Interviewer: The target is a TonB-dependent receptor from unclassified Flavobacteriales, possibly just one domain of it: MKQIALILTLVLSVSLFANNNNEKTLKLVNIKGKVVDTHETLTGVQVMVDNVPTTVYTDFDGNFIINNLTPGKHQLKFSLVAYENKVIEIDVENSQNIEVKLESK

The starting design is a 68-residue minibinder: SEREEIFKLLLKIFEENKPEIRKLIKKDEGAAHHFMLSEFKKQNRDDNVDERLVRKIIKFVIREALNQ

The two are predicted to dock like this:
């Protein structure tokens, strides 16, 4: 009787621990944005996230989407030929929309 | 004219990189635009080029390729 109860207690403890680990799974968020200058939206702007080589580009309307971000702080770098590079930090909690203005060199 | 010279160079870049540009256009038109603009900057020797005109012509070339 004591041996069986101890075994059942261990099994239940492992199950509860496994469920708690699932609750610690990262929640991923998508961010939308638009890149502009004084006159228009900007196409083909390279958006780099946290210095990761994989990059996103703005579309023909100047829009970009960054998928699968962990919550918290991320660094975004924006690059386009003939424009000053721009780096911003965002604190991501939920899906959000941002607008970024680049300055011509 | 400046427009004709820009257009000639951008068409050259498109033809030289056609397979890669076609892949980019189907997947990510912004990436295709970035690629062509970067190649234009590397090959263009005219410091007085109208940058906005270059970007508009690239957009036109990509749209023509999309409508194939």
């Amino acid at each position: 009787m004591k041996q069986i109860a101890l075994i059942l207690t261990l099994v239940l403890s492992v199950s509860l621990f496994a469920n708690n680990n699932n609750e610690k799974t990262l929640k991923l968020v998508n961010i939308k944005g638009k890149v502009v200058d004084t006159h228009e939206t900007l196409t083909g702007v390279q958006v780099m996230v946290d210095n990761v080589p994989t990059t996103v580009y703005t579309d023909f309307d100047g829009n970009f989407i960054i998928n699968n971000l962990t919550p918290g702080k991320h660094q975004l770098k924006f690059s386009l030929v003939a424009y000053e590079n721009k780096v911003i930090e965002i604190d991501v909690e939920n899906s959000q929309n941002i607008e970024v203005k680049l300055e011509s060199k | 004219s400046e427009r004709e010279e820009i257009f000639k160079l951008l068409l050259k870049i498109f033809e030289e990189n056609k397979p890669e540009i076609r892949k980019l256009i189907k997947k990510d038109e912004g990436a295709a635009h970035h690629f062509m603009l970067s190649e234009f900057k590397k090959q263009n020797r005219d410091d007085n080029v109208d940058e906005r005109l270059v970007r508009k012509i690239i957009k036109f070339v990509i749209r023509e390729a999309l409508n194939q």

Where does it sit?

Designer: Its second and third helices lie against the target's strand residues G44 and Y57 and loops bearing acidic D37 and E40, polar T43, and hydrophobic F60 and V81. All structures and outcomes here are computed predictions, not measurements. Each variant is compared with the template, the best design so far.

Interviewer: Binder G30 in helix 2 grazes target G44, Y57 and T58, while R55 in helix 3 salt-bridges target E40 and hydrogen-bonds Y83. Does G30K with R55M improve binding?

Designer: No, a large regression is predicted, with no reliable pose. Crowding at position 30 or loss of arginine's polar contacts could be responsible.

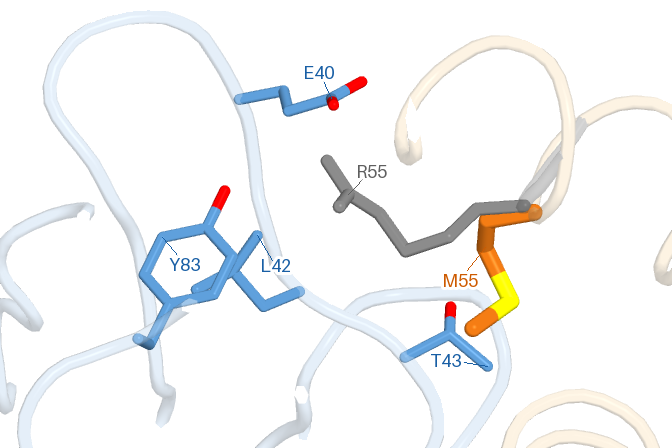
R55M is overlaid on the template's pose, with the old side chain gray, the new one orange, and target E40, L42, T43 and Y83 blue. Dashes in these pictures mark polar contacts in a single prediction; some don't hold up in repeat predictions, and the text doesn't count them.

Interviewer: Binder S38 in helix 2 and the binder's own F60 in helix 3 make no steady target contact. What do S38E and F60E together do to affinity?

Designer: They raise predicted affinity greatly, and this becomes the template. Binder E38 now rests against target V81, although binder E29 loses a hydrogen bond to target F60's backbone. The new packing may help, as may a more polar binder surface, but neither replacement can be credited alone.

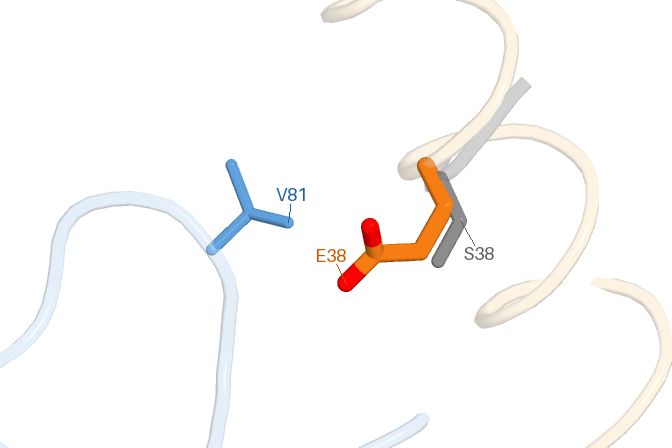
S38E is shown beside target V81.

Interviewer: Binder L66 in helix 3 has no lasting target contact. Would L66K change binding?

Designer: Yes, it is predicted to strengthen it, and the replacement is kept. Lysine makes no steady contact either, so the contacts don't explain the gain.

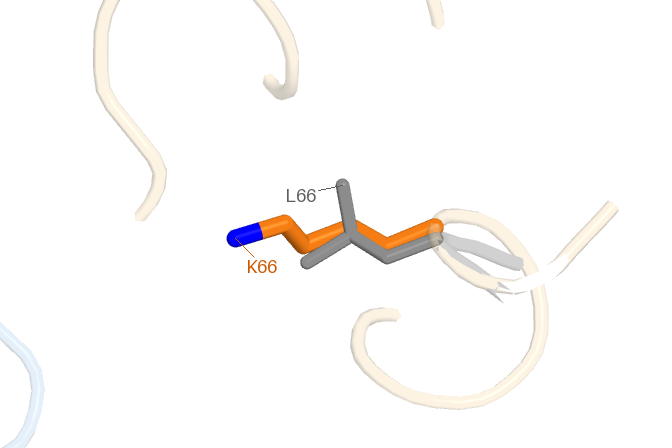
L66K is shown with no target residue nearby.

Interviewer: Binder G30 only brushes target G44, Y57 and T58. Is binding preserved with G30W?

Designer: No, predicted binding falls sharply, and the binder has no dependable placement. Both variants enlarging this glycine lose the pose, suggesting that the helix lies too close to the target for a large side chain.

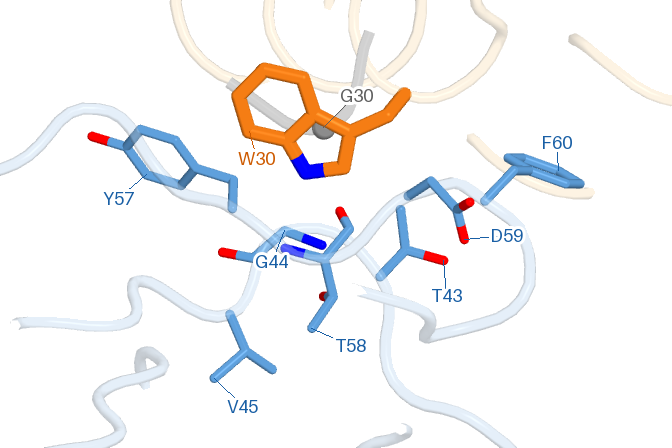
G30W is shown among target T43, G44, Y57, T58 and F60.

Interviewer: Binder P19 in helix 1 lacks steady target contact. H34 in helix 2 hydrogen-bonds target G44's backbone and lies against G44 and Y57. Is P19E with H34R an improvement?

Designer: No, the prediction is far worse. Arginine keeps those contacts and adds hydrogen bonding to target S79, but binder E38 loses target V81, and binder K59 loses its packing against target T43. The longer side chain may shift the interface, though P19E could also contribute.

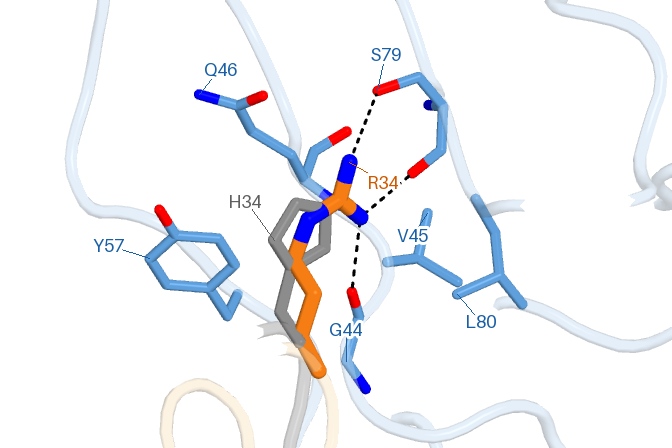
H34R is shown with target G44, Q46, Y57 and S79.

Interviewer: Binder F7 in helix 1 has no regular target partner. What does F7L do to affinity?

Designer: It leaves predicted affinity about the same, so the template stands. Leucine also stays off the interface and probably serves as a similar hydrophobic residue.

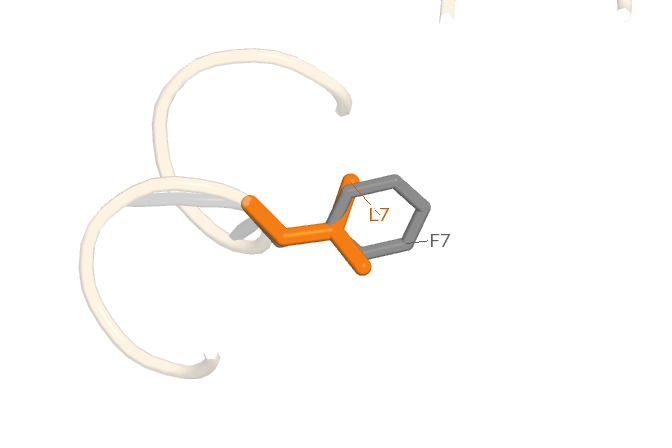
F7L is shown with no target residue in range.

Interviewer: Binder E38 leans on target V81. Would E38L bind any differently?

Designer: Essentially no differently, by prediction, so E38 stays. Leucine also meets target V81, suggesting that this contact needs no negative charge.

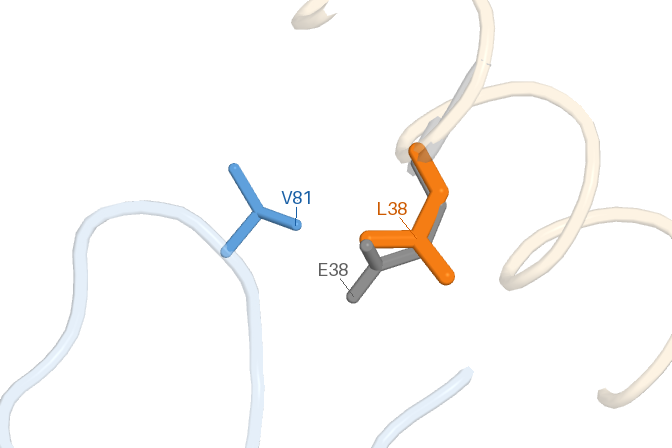
E38L is shown next to target V81.

Interviewer: Binder R55 pairs with target E40, and both hydrogen-bonds and packs against Y83. Does binding survive R55A?

Designer: It is predicted to be much reduced. Alanine merely skims target V81. Elsewhere, binder H34 loses target G44, and binder H33 shifts from target F60 toward G44. Binder E29 regains its backbone hydrogen bond and binder E51 reaches target V81, apparently without compensating. Arginine probably holds this arrangement in place.

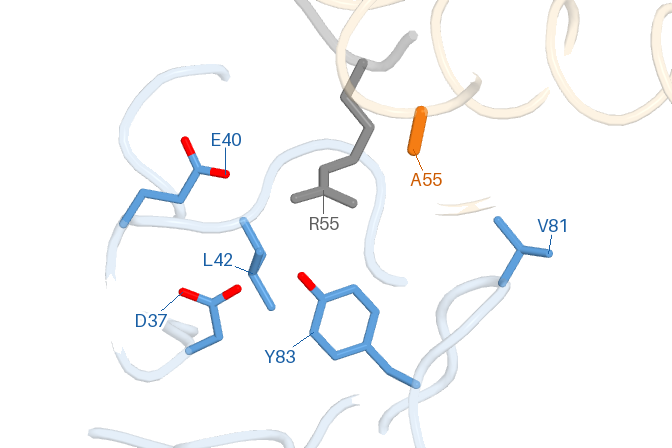
R55A is shown with target D37, E40, V81 and Y83.

Interviewer: Binder K59 in helix 3 hydrogen-bonds target T43 and lies along T43 and F60. Does K59L improve binding?

Designer: No, it is a large predicted regression. Leucine retains target F60 but loses T43, probably because it offers a hydrocarbon surface without lysine's reach or hydrogen-bonding tip.

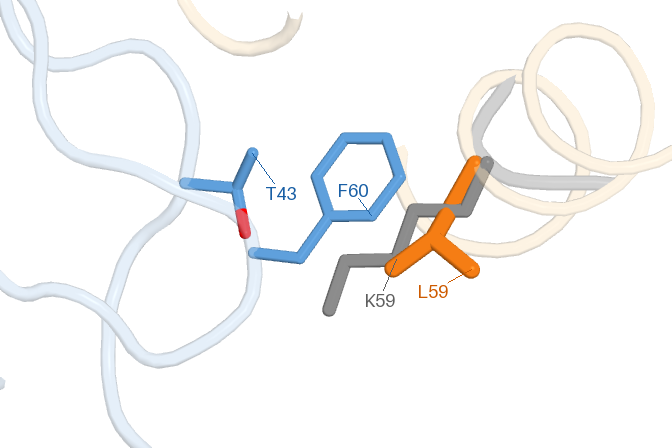
K59L is shown with target T43 and F60.

Interviewer: In helix 2, binder E29 touches target F60, and binder A31 touches target Y57. What do E29W and A31L together do to affinity?

Designer: They greatly reduce computed affinity. Both keep their partners, so the contacts give no clear cause. The added bulk may fit poorly at either position.

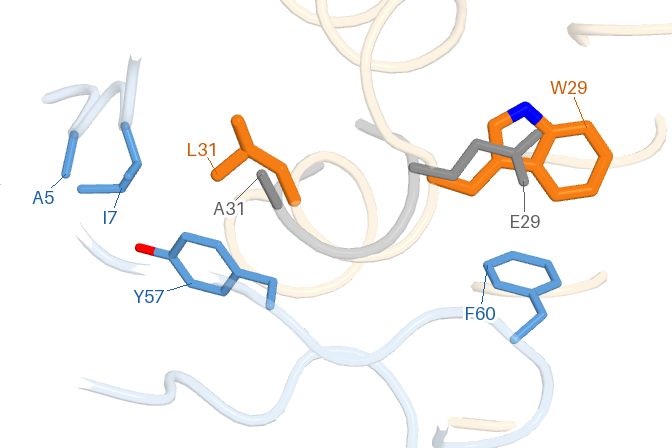
A31L and E29W are shown with target Y57 and F60.

Interviewer: Binder H33 in helix 2 sits against target T43 and F60. Would H33F alter binding?

Designer: No appreciable change is predicted, and H33 stays. Phenylalanine keeps target T43 and trades F60 for G44, perhaps an even exchange of packing.

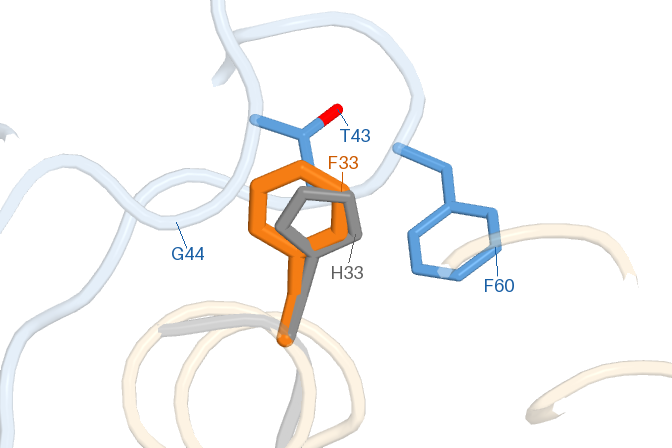
H33F is shown with target T43, G44 and F60.

Interviewer: Binder H34 hydrogen-bonds target G44 and contacts Y57, while binder E51 in helix 3 scarcely reaches target V81 and A82. Is binding preserved with H34Q and E51Y?

Designer: No, modelled binding is reduced. Tyrosine settles against target V81 and A82. Glutamine still touches target G44 and Y57 but lacks the backbone hydrogen bond, a plausible cost, though this pair alone cannot assign blame.

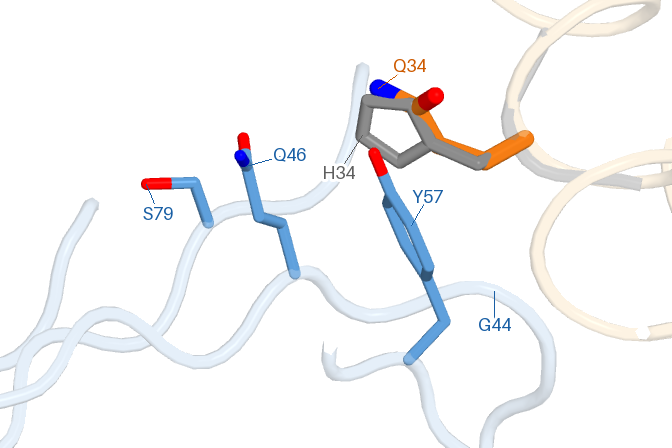
H34Q is shown with target G44, Q46, Y57 and S79.

Interviewer: Binder K27 in helix 1 makes no persistent target contact. Is K27A an improvement?

Designer: No, predicted binding is neither better nor worse, and K27 stays. Alanine has no steady partner either, so this side chain seems to matter little.

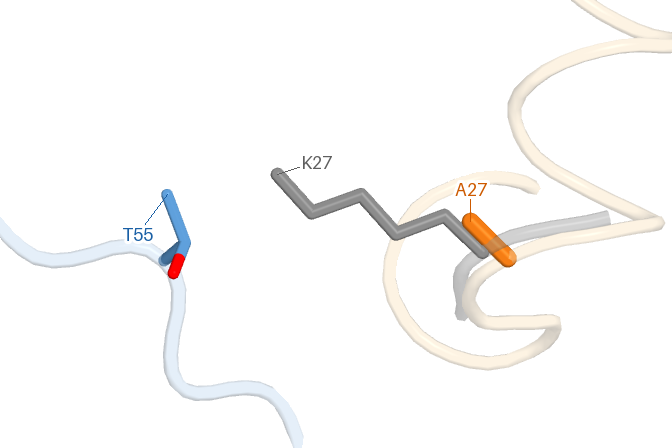
K27A is shown with target T55.

Interviewer: Back to binder K59, with its hydrogen bond to target T43 and packing against T43 and F60. What does K59A do to affinity?

Designer: It lowers predicted affinity steeply. Alanine still touches target F60 but loses T43, and binder R63 loses target F60. Since leucine and alanine both give up T43, that interaction probably matters.

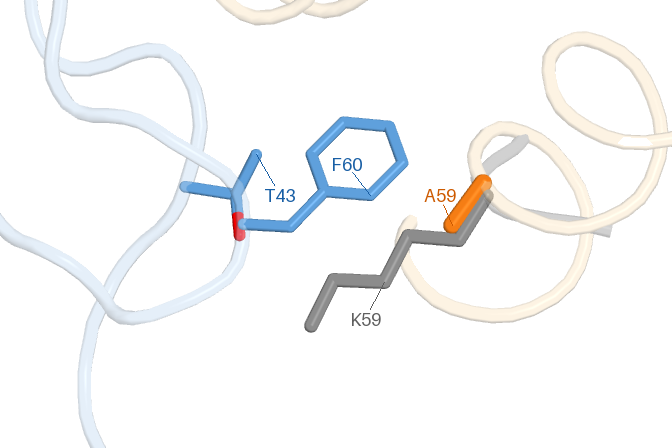
K59A is shown with target T43 and F60.

Interviewer: Binder E51 just grazes target V81 and A82. Would E51Y alone change binding?

Designer: Yes, stronger binding is predicted, and this becomes the template. The ring packs against both residues, and likely suits that nonpolar patch better than a carboxylate. This also points to H34Q as the liability in the earlier pair.

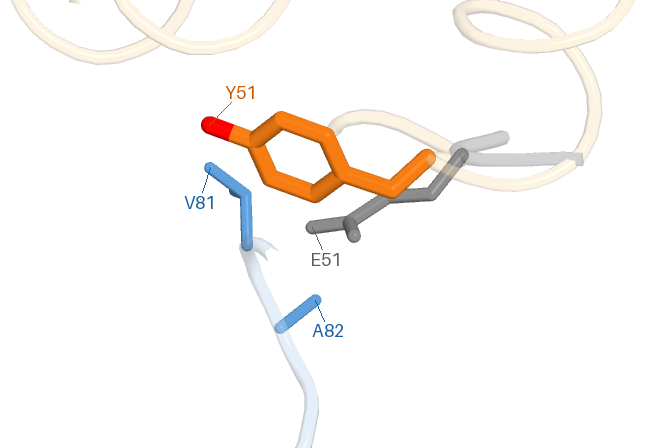
E51Y is shown with target V81 and A82.

Interviewer: Binder R55 still engages target E40 and Y83. Is binding preserved with R55I?

Designer: No, it is predicted to drop greatly. Isoleucine only brushes target L80, V81 and Y83. Binder R52 loses its packing against target E40, and binder K59 its hydrogen bond to target T43. Hydrophobic bulk apparently cannot replace arginine's charge and reach.

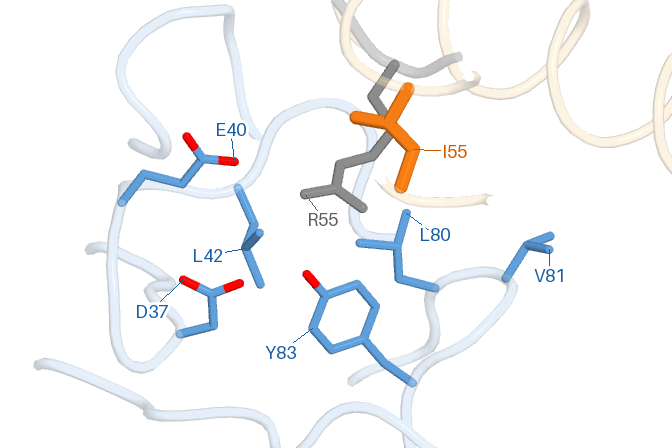
R55I is shown with target E40, L80, V81 and Y83.

Interviewer: Binder H33 rests on target T43 and F60. Does H33L improve binding?

Designer: No, the prediction is about level, so the template is unchanged. Leucine keeps only target T43. All three side chains tried here touch that residue, which may be enough.

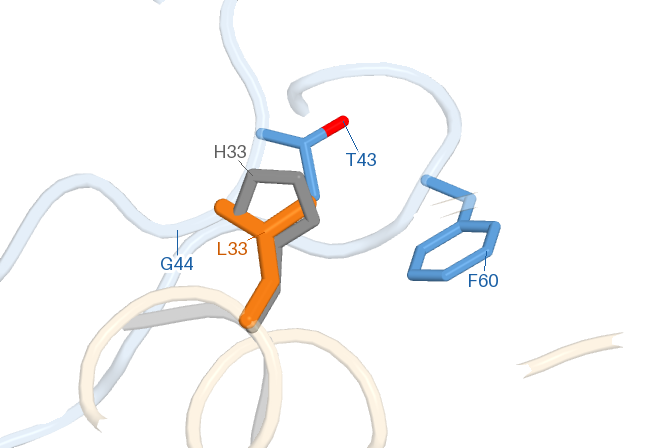
H33L is shown with target T43, G44 and F60.

Interviewer: Binder H34 hydrogen-bonds target G44's backbone and now nestles against G44, Q46 and Y57. What does H34R alone do to affinity?

Designer: It reduces predicted affinity. Arginine hydrogen-bonds target G44 and S79 but gives up Q46. Binder L37 also loses target L80, and binder R55 its packing against target Y83. As before, the extra hydrogen bonding seems to cost packing elsewhere.

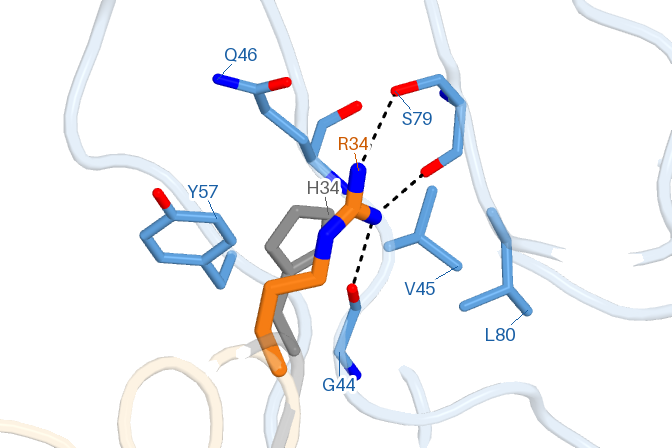
H34R is shown with target G44, Q46, Y57, S79 and L80.

Interviewer: Which design ranks best overall?

Designer: The one carrying S38E, E51Y, F60E and L66K, predicted to bind far better than the start, with a confidently modelled interface: SEREEIFKLLLKIFEENKPEIRKLIKKDEGAAHHFMLEEFKKQNRDDNVDYRLVRKIIKEVIREAKNQ

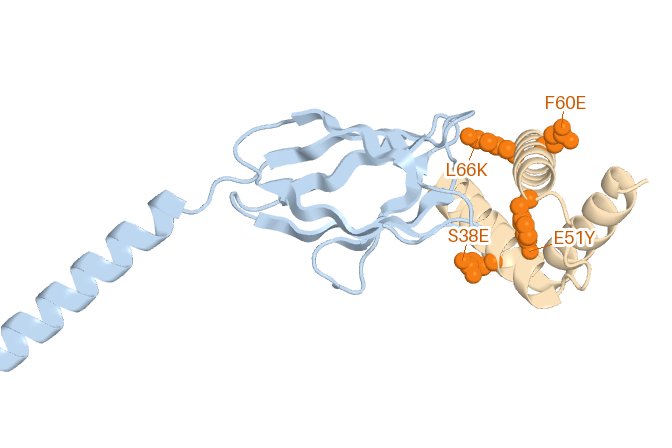
The whole final complex shows the target in pale blue, the binder in pale orange, and the side chains changed from the start as orange spheres.

Interviewer: So what does this target want from a binder?

Designer: The predictions favor well-placed polar anchors: binder R55 reaching target E40 and Y83, binder K59 hydrogen-bonding target T43, and binder H34 fitting against target G44's backbone. Binder R52 also pairs with target D37 and E40, though no variant tests it.

Around these anchors, they favor nonpolar packing. Binder L37, E38 and Y51 gather at target V81, with tyrosine preferred over glutamate at 51 and leucine equally acceptable at 38. Binder I62 and R63 help cover target F60, and binder position 33 accepts histidine, phenylalanine or leucine. Off the interface, the favored design has charged residues at binder positions 60 and 66, though only L66K is tested alone.

The predictions argue against making binder 55 or 59 nonpolar, exchanging H34 for arginine or glutamine, putting a large side chain at 30, or enlarging 29 and 31 together.